# Substitution by substitution: a nanobody against a fungal thioredoxin domain

The target is a thioredoxin domain-containing protein from Clavulina sp. PMI_390: MSVQVEPIEDFNQYKELVDSGDTIVLAFCIPVTPEASRLLSILTREADRANSHGAEVKLFEVDPFRLKEIADDCNVKRTPAVVAFKDCKESGRVTGFNPQEIEEMMRKLY

The starting nanobody, numbered sequentially rather than by an antibody scheme: QVQLVESGGGLVQAGGSLRLSCAASGFADSGYVNYWYRQAPGKEREWVAAIDPDSDMTRYADSVKGRFTISRDNAKNTVYLQMNSLKPEDTAVYYCNVLLLLSEGDWYDYWGQGTQVTVSA

Folding the sequences together gives this model.
């Protein structure tokens, strides 16, 4: 089964995920746009690869315009952006649409 | 100068329908994302729906899925929110919001003044 991208609905949910200790990848994007579709497709493939190696990557999408307080807390100033958390700490970040940097960041998760 | 004007609000009985309109003026005919938000008395503003005019992709809050439809008429530079099977909890001021995506990942947005929707039992 491919990793499913789950929308984040509110700030409390976001904090629970980041504080869970799980391996979490947040995609900050405006999900109705074609750029977001491309970003999420890349992230899904890379998460599937990581999970085939035993990582337990969970993917979430955050609309930074609709959910401004999450973007602020996560220090996301531009869209798109990808932020990874592992063991309750930020483990990587990519700002802008950069498939190569995304692949490199995701490889570090396993 | 950019302006957003909402219309179509009013009083309706539960189970009824309304269509909200948001007419945009003062900027390009396409290339922006439209959102609808609503704010009920004593509550925080909440997101309702979004549409990308170029891809026709749409997203909805769970509370309105299956009942509300967002659509756009690019020739009129107008976005609609068709609200069916209305419930008293849909009572709110509905706001149109436009997001322009700029180069390098920046953006700016515009808000309308809101239109009141009241759903009576």
């Amino acid at each position: 089964m491919s990793v499913q991208v789950e929308p984040i609905e509110d700030f409390n949910q976001y904090k629970e995920l980041v504080d869970s200790g799980d391996t979490i990848v947040l995609a900050f994007c405006i999900p109705v746009t074609p750029e977001a579709s491309r970003l999420l497709s890349i992230l899904t493939r890379e998460a599937d690869r990581a999970n085939s190696h035993g990582a337990e990557v969970k993917l979430f999408e955050v609309d930074p315009f609709r959910l401004k307080e999450i973007a602020d807390d996560c220090n996301v100033k531009r869209t798109p952006a990808v932020v990874a958390f592992k063991d309750c700490k930020e483990s990587g970040r990519v700002t802008g649409f950069n498939p190569q940097e995304i692949e490199e960041m995701m490889r570090k998760l396993y | 100068q950019v302006q957003l004007v909402e219309s179509g609000g009013g009083l309706v009985q539960a189970g009824g329908s309304l269509r909200l309109s948001c007419a945009a003026s003062g900027f390009a005919d396409s290339g922006y994302v439209n959102y609808w938000y609503r704010q009920a008395p004593g509550k925080e503003r909440e997101w309702v729906a979004a549409i990308d005019p170029d891809s026709d992709m749409t997203r909805y809050a769970d509370s309105v899925k299956g009942r509300f439809t967002i659509s756009r008429d690019n020739a009129k530079n107008t976005v609609y929110l068709q609200m069916n099977s209305l419930k008293p909890e849909d009572t709110a001021v509905y706001y149109c919001n436009v997001l322009l995506l700029l180069s390098e990942g920046d953006w700016y947005d515009y808000w309308g003044q809101g239109t009141q929707v009241t759903v009576s039992a």

Every structure and binding change here is a computer prediction, not a lab measurement.

## Mutant 1

The binder's CDR3 gets two substitutions, L to F at position 99 and G to S at position 105. L99 rests on target I30 and F65, while G105 makes a backbone-to-backbone hydrogen bond with target T79.

Modeling suggests that the pair loosens binding versus the running best, for now the starting design. No reliable pose emerges. Phenylalanine may be too bulky, or the loop may need glycine's flexibility.

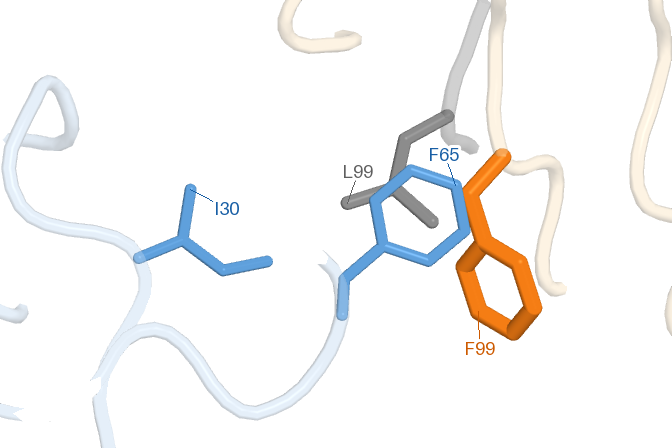
L to F at position 99 beside target I30 and F65, with the old side chain gray, the new one orange and target residues blue. Only one of the repeated predictions is pictured each time, with dashes for its possible hydrogen bonds; a bond that most other predictions lack is treated as absent in the text.

## Mutant 2

In CDR2, we have A to R at position 50 and T to S at position 58. Both original residues only graze target V32.

Introduced into this binder, they impair predicted binding and leave its placement uncertain. A long, charged arginine may not fit where alanine sits.

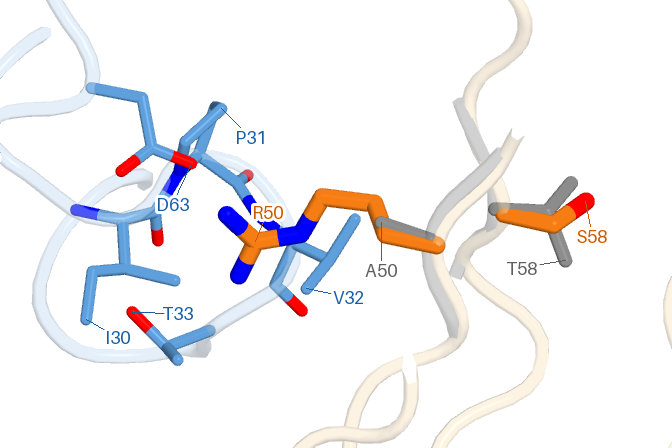
A to R at position 50 and T to S at position 58, near target P31, V32 and D63.

## Mutant 3

This mutant combines V to Y at position 33, in CDR1, with M to H at position 57, in CDR2. Both old side chains touch target V32, and V33 also meets target I30.

The pair weakens predicted binding, with no convincing pose. Rings with polar groups may suit this greasy patch poorly.

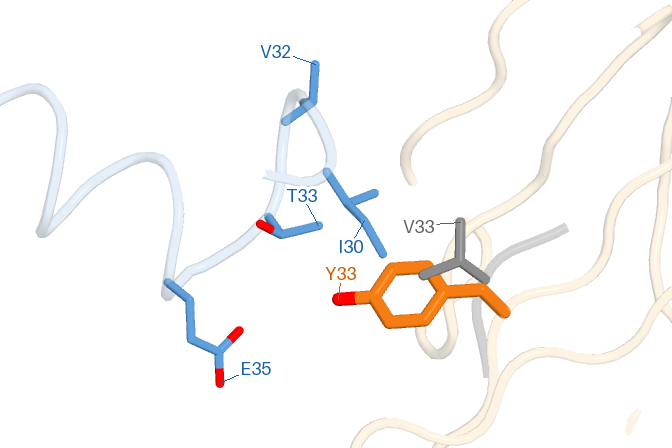
V to Y at position 33, with target I30, V32 and T33.

## Mutant 4

CDR3 takes D to Y at position 106 and D to E at position 109. D106 brushes target R78, and D109 lies against target F65.

The modeled complex suggests much tighter binding, and this becomes the running best. Y106 rests against target R78, and E109 forms a salt bridge with target K68. Binder A50 settles onto target V32, while binder Y35 and N97 leave target F65. Glutamate's extra reach and tyrosine's broad face could both contribute.

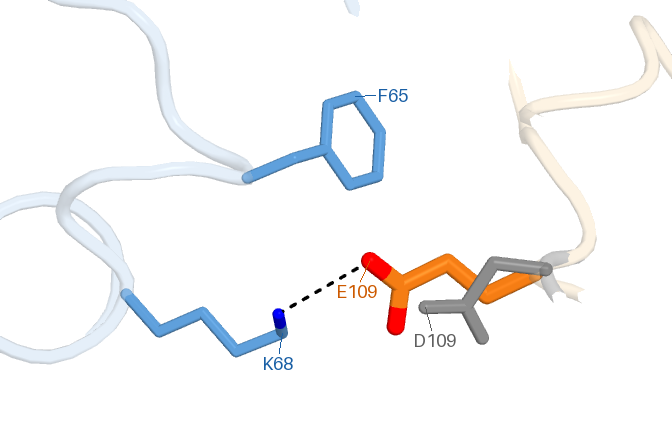
D to E at position 109, with target F65 and K68.

## Mutant 5

The same sites change again: Y to E at position 106 and E to L at position 109. The old residues supply packing on target R78 and the salt bridge to target K68, respectively.

In this binder, the substitutions badly impair predicted binding, and no dependable pose remains. Leucine cannot pair with lysine's charge, and glutamate may be a poor stand-in for the ring.

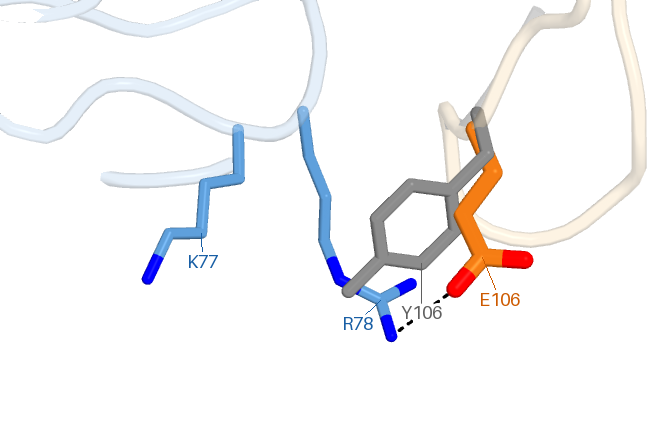
Y to E at position 106, with target K77 and R78.

## Mutant 6

Here D to E at position 52, in CDR2, accompanies Y to L at position 106. D52 touches target V32, and Y106 touches target R78.

Predicted binding hardly moves, so the running best stands. E52 contacts target V32 and T33, and L106 still covers target R78, though binder W107 loses its packing on target T79. Position 106 apparently need not be aromatic.

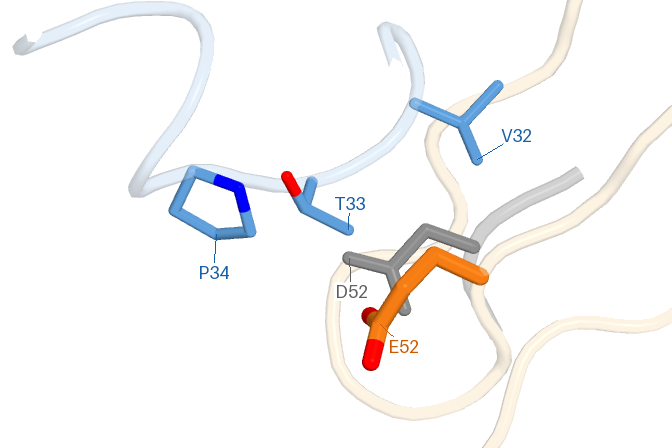
D to E at position 52, with target V32, T33 and P34.

## Mutant 7

The substitutions are Y to F at position 35 and D to Y at position 52. Y35, in CDR1, hydrogen-bonds to target D63 and leans on both it and target R66. D52 sits against target V32.

Modeling suggests far looser binding and yields no trustworthy pose. Phenylalanine lacks the hydroxyl for that hydrogen bond, and tyrosine may crowd position 52.

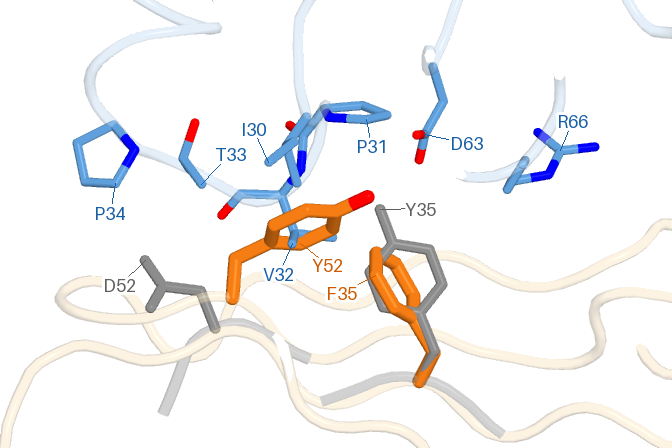
D to Y at position 52 and Y to F at position 35, with target V32, D63 and R66.

## Mutant 8

Y to E at position 106 now comes with W to N at position 107. Y106 covers target R78, while W107 spans target I30, F65 and T79, hydrogen-bonding to the last.

Together they impair predicted binding. E106 finds no stable partner, N107 keeps only target F65, and binder G105 loses its bond to target T79. An opposite charge near the target's arginine does not seem to replace packing.

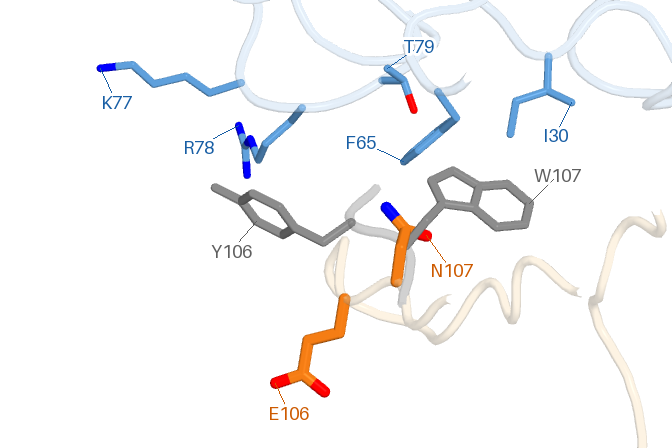
W to N at position 107 and Y to E at position 106, with target F65, R78 and T79.

## Mutant 9

Next are D to L at position 52 and L to I at position 99. D52 contacts target V32, and L99 bridges target I30 and F65.

The combination lowers predicted affinity. L52 spreads across target I30, P31 and V32, while I99 retains only target F65, which binder Y35 and L101 now also touch. Binder A50 and R59 lose target V32, and binder S55 loses target P34. The new leucine may gain its contacts at its neighbors' expense.

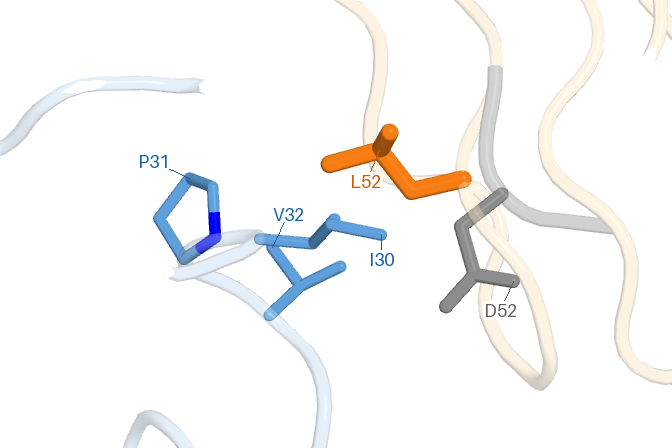
D to L at position 52, with target I30, P31 and V32.

## Mutant 10

This mutant carries T to I at position 58 and E to W at position 109. T58 skims target V32, and E109 pairs with target K68.

The model suggests much looser binding and cannot place the binder with confidence. As in mutant 5, losing the salt bridge is a plausible cause, though neither mutant isolates it.

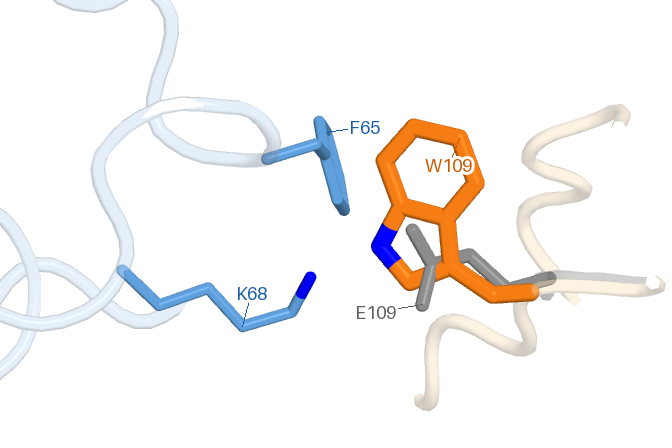
E to W at position 109, with target F65 and K68.

## Mutant 11

M to P at position 57 joins Y to Q at position 106. The old side chains rest on target V32 and R78, respectively.

Introducing both impairs predicted binding. The replacements keep those partners, but packing is lost between binder A50 and target V32, and between binder W107 and target T79. Proline may distort CDR2, and glutamine offers less nonpolar surface.

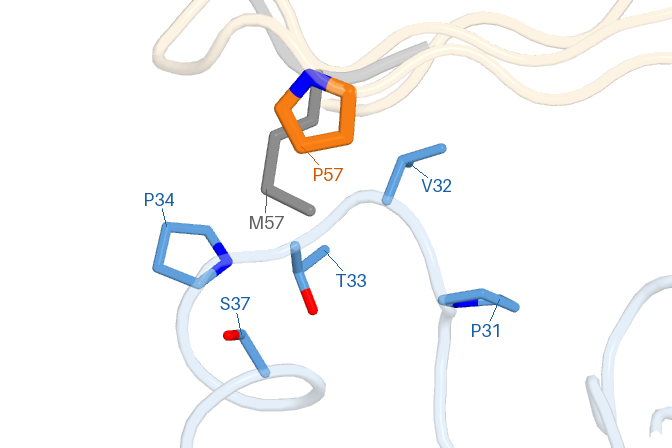
M to P at position 57, with target V32, T33 and P34.

## Mutant 12

Now we have Y to W at position 35 and Y to R at position 106. Y35 hydrogen-bonds to target D63 and touches target R66, while Y106 lies on target R78.

Predicted binding falls sharply, with no credible pose. Tryptophan probably cannot reproduce the hydroxyl's geometry, and the new arginine would face a like charge.

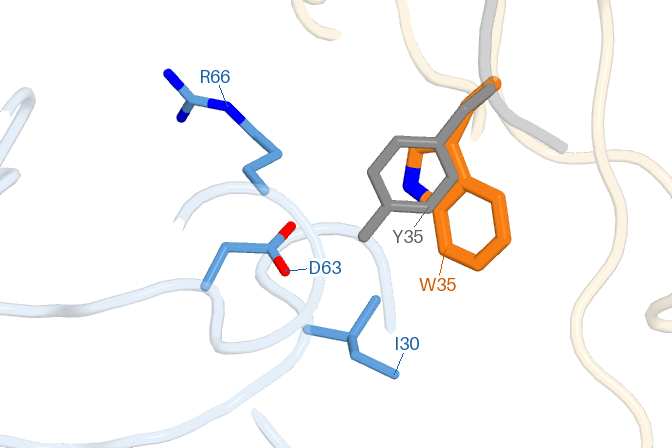
Y to W at position 35, with target I30, D63 and R66.

## Mutant 13

The pair here is D to W at position 52 and E to F at position 104. D52 touches target V32, and E104, in CDR3, has a backbone hydrogen bond with target R78.

Modeling suggests far weaker binding, without a settled pose. This echoes mutant 7 in hinting that position 52 lacks room for a ring, although F104 could also be responsible.

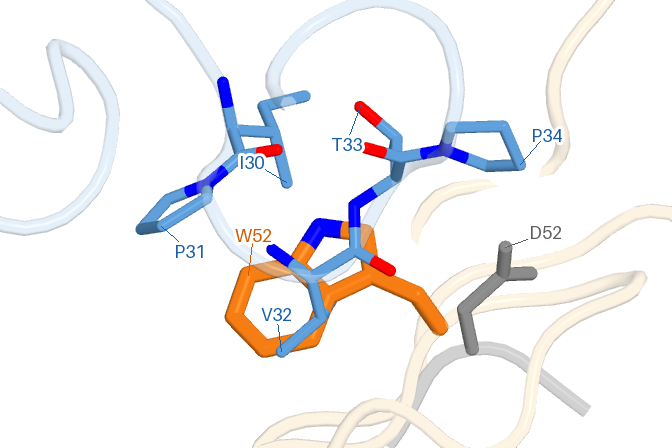
D to W at position 52, with target P31, V32 and T33.

## Mutant 14

D to G at position 56 comes with W to V at position 107. D56, in CDR2, has no lasting target contact, whereas W107 touches target I30 and F65 and hydrogen-bonds to target T79.

In this binder, the pair improves predicted binding, giving a new running best. G56 stays off the target, V107 touches only target F65, and binder E109 now reaches target F65 too. The contacts do not readily explain the gain, but tryptophan appears dispensable.

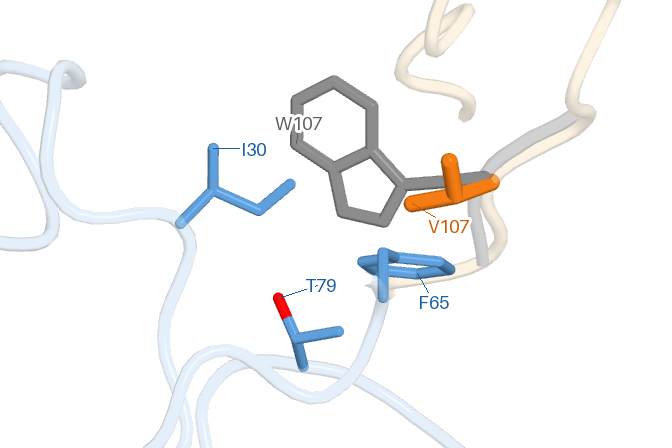
W to V at position 107, with target I30, F65 and T79.

## Mutant 15

Two side chains shrink: M to A at position 57 and E to D at position 104. M57 rests on target V32, and E104 engages target R78 through a backbone hydrogen bond and a salt bridge.

The pair reduces predicted affinity. A57 still touches target V32, and D104 keeps the hydrogen bond but not the salt bridge. Less nonpolar surface or shorter reach could be the cost.

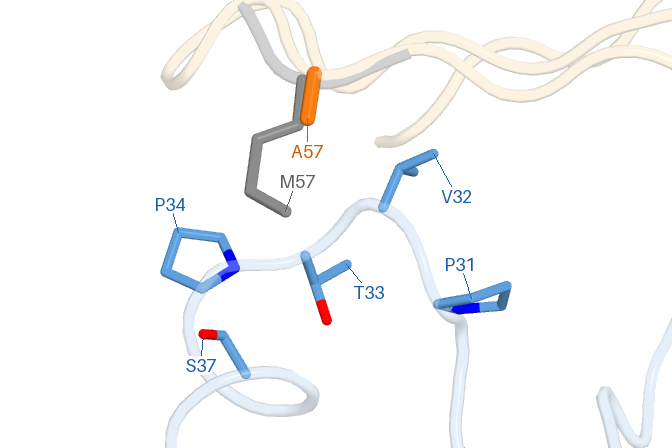
M to A at position 57, with target V32, T33 and P34.

## Mutant 16

This mutant has V to F at position 33 and S to D at position 55. V33 meets target I30 and V32. S55, in CDR2, hydrogen-bonds to the backbone of target V32 and touches target P34.

The model suggests much looser binding, with no reliable pose. A ring may again overfill position 33, and aspartate lacks serine's hydrogen-bond donor.

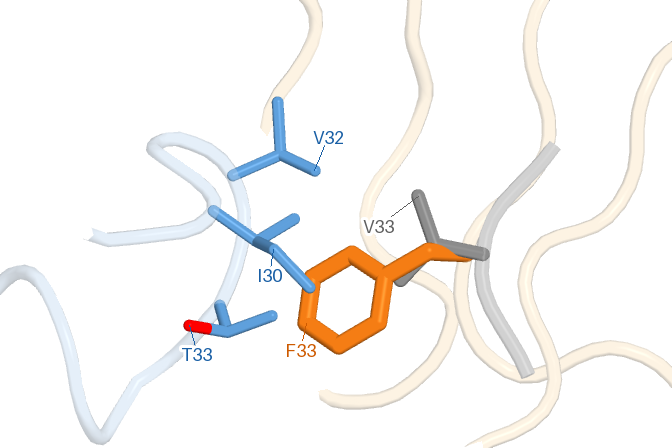
V to F at position 33, with target I30, V32 and T33.

## Mutant 17

CDR3 receives G to D at position 105 and Y to E at position 106. G105 bonds to the backbone of target T79, and Y106 covers target R78.

These substitutions severely impair predicted binding and leave the pose unresolved. E106 still allowed a pose in mutant 8, which casts suspicion on losing glycine, though the backgrounds differ.

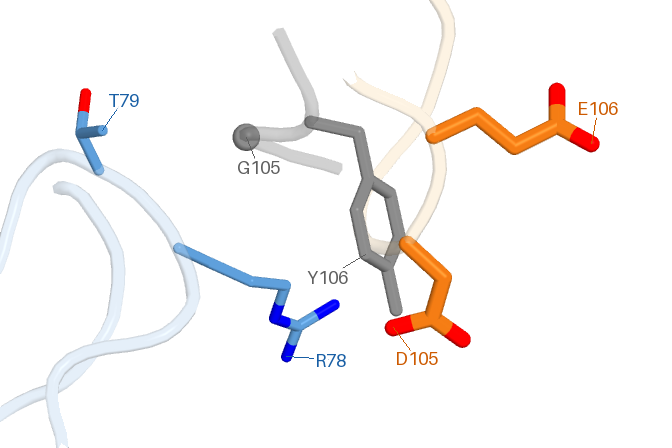
G to D at position 105 and Y to E at position 106, with target R78 and T79.

## Mutant 18

M to W at position 57 is paired with G to T at position 105. M57 contacts target V32, and G105 holds the backbone of target T79.

Predicted binding drops steeply, and no convincing pose appears. Serine, aspartate and threonine at 105 have all coincided with a lost pose, suggesting little room for a side chain. Tryptophan may add crowding of its own.

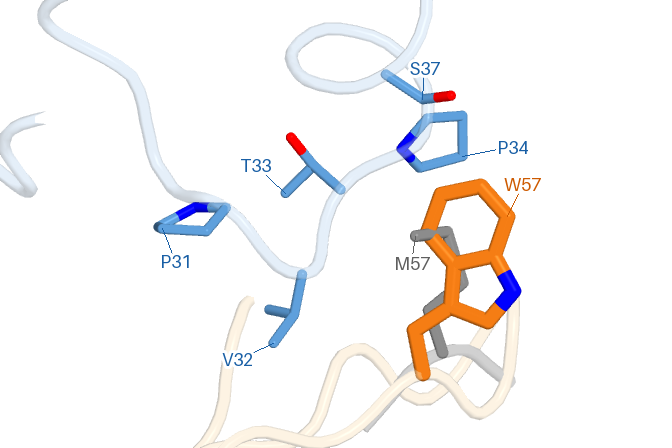
M to W at position 57, with target V32, T33 and P34.

## Mutant 19

Here the substitutions are D to N at position 52 and S to P at position 103. D52 rests against target V32, while S103, in CDR3, has no consistent target contact.

The modeled complex suggests tighter binding, making this the running best. N52 keeps the packing and adds a hydrogen bond to the backbone of target V32, plausibly because an amide can donate where a carboxylate cannot. P103 stays off the target but may stiffen the loop. Binder E104 loses its salt bridge to target R78, so that pairing seems optional.

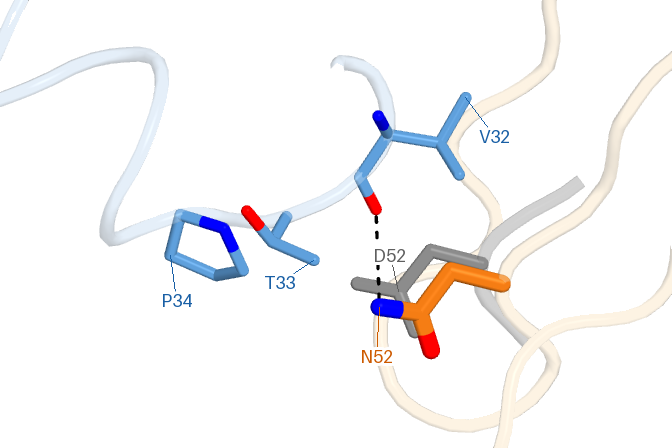
D to N at position 52, with target V32, T33 and P34.

## What this target wants

The best design overall is mutant 19, which carries forward the substitutions of mutants 4 and 14: QVQLVESGGGLVQAGGSLRLSCAASGFADSGYVNYWYRQAPGKEREWVAAINPDSGMTRYADSVKGRFTISRDNAKNTVYLQMNSLKPEDTAVYYCNVLLLLPEGYVYEYWGQGTQVTVSA

Its modeled interface is confident, and its predicted binding is far better than the starting design's.

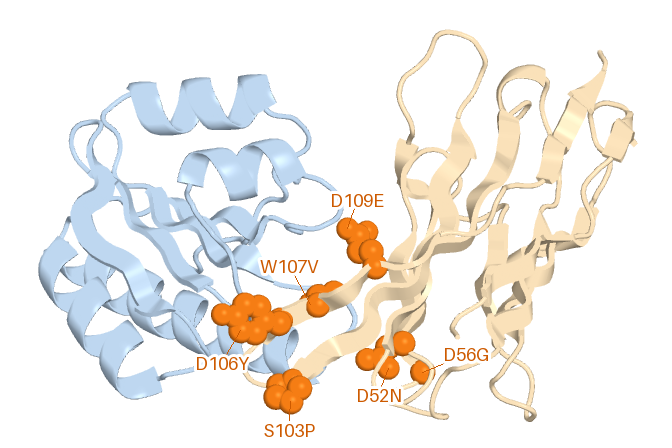
The whole final complex, with the target pale blue, the binder pale orange and side chains that differ from the start as orange spheres.

Substitutions always came in pairs, so preferences at single positions are inferences. Around target I30 and V32, the predictions favor a close fit from binder V33, A50 and a flexible, nonpolar M57, with a compact hydrogen-bond donor, N52. Around target F65, they favor aliphatic side chains, binder L99 and V107.

Polar contacts frame these patches. The predictions favor tyrosine at binder position 35 for target D63, glutamate at 109 for target K68, and glycine at 105 for the backbone of target T79. Target R78 is best served by a sizable uncharged side chain at 106, tyrosine or leucine. The model also shows binder R59 pairing with target E61, Y37 bonding to the backbone of target F65, and W47 resting on target R66, though those binder positions were never varied.

The predictions disfavor rings at binder positions 33, 52 and 57, replacing Y35 or G105, charge at 106, and nonpolar residues at 109.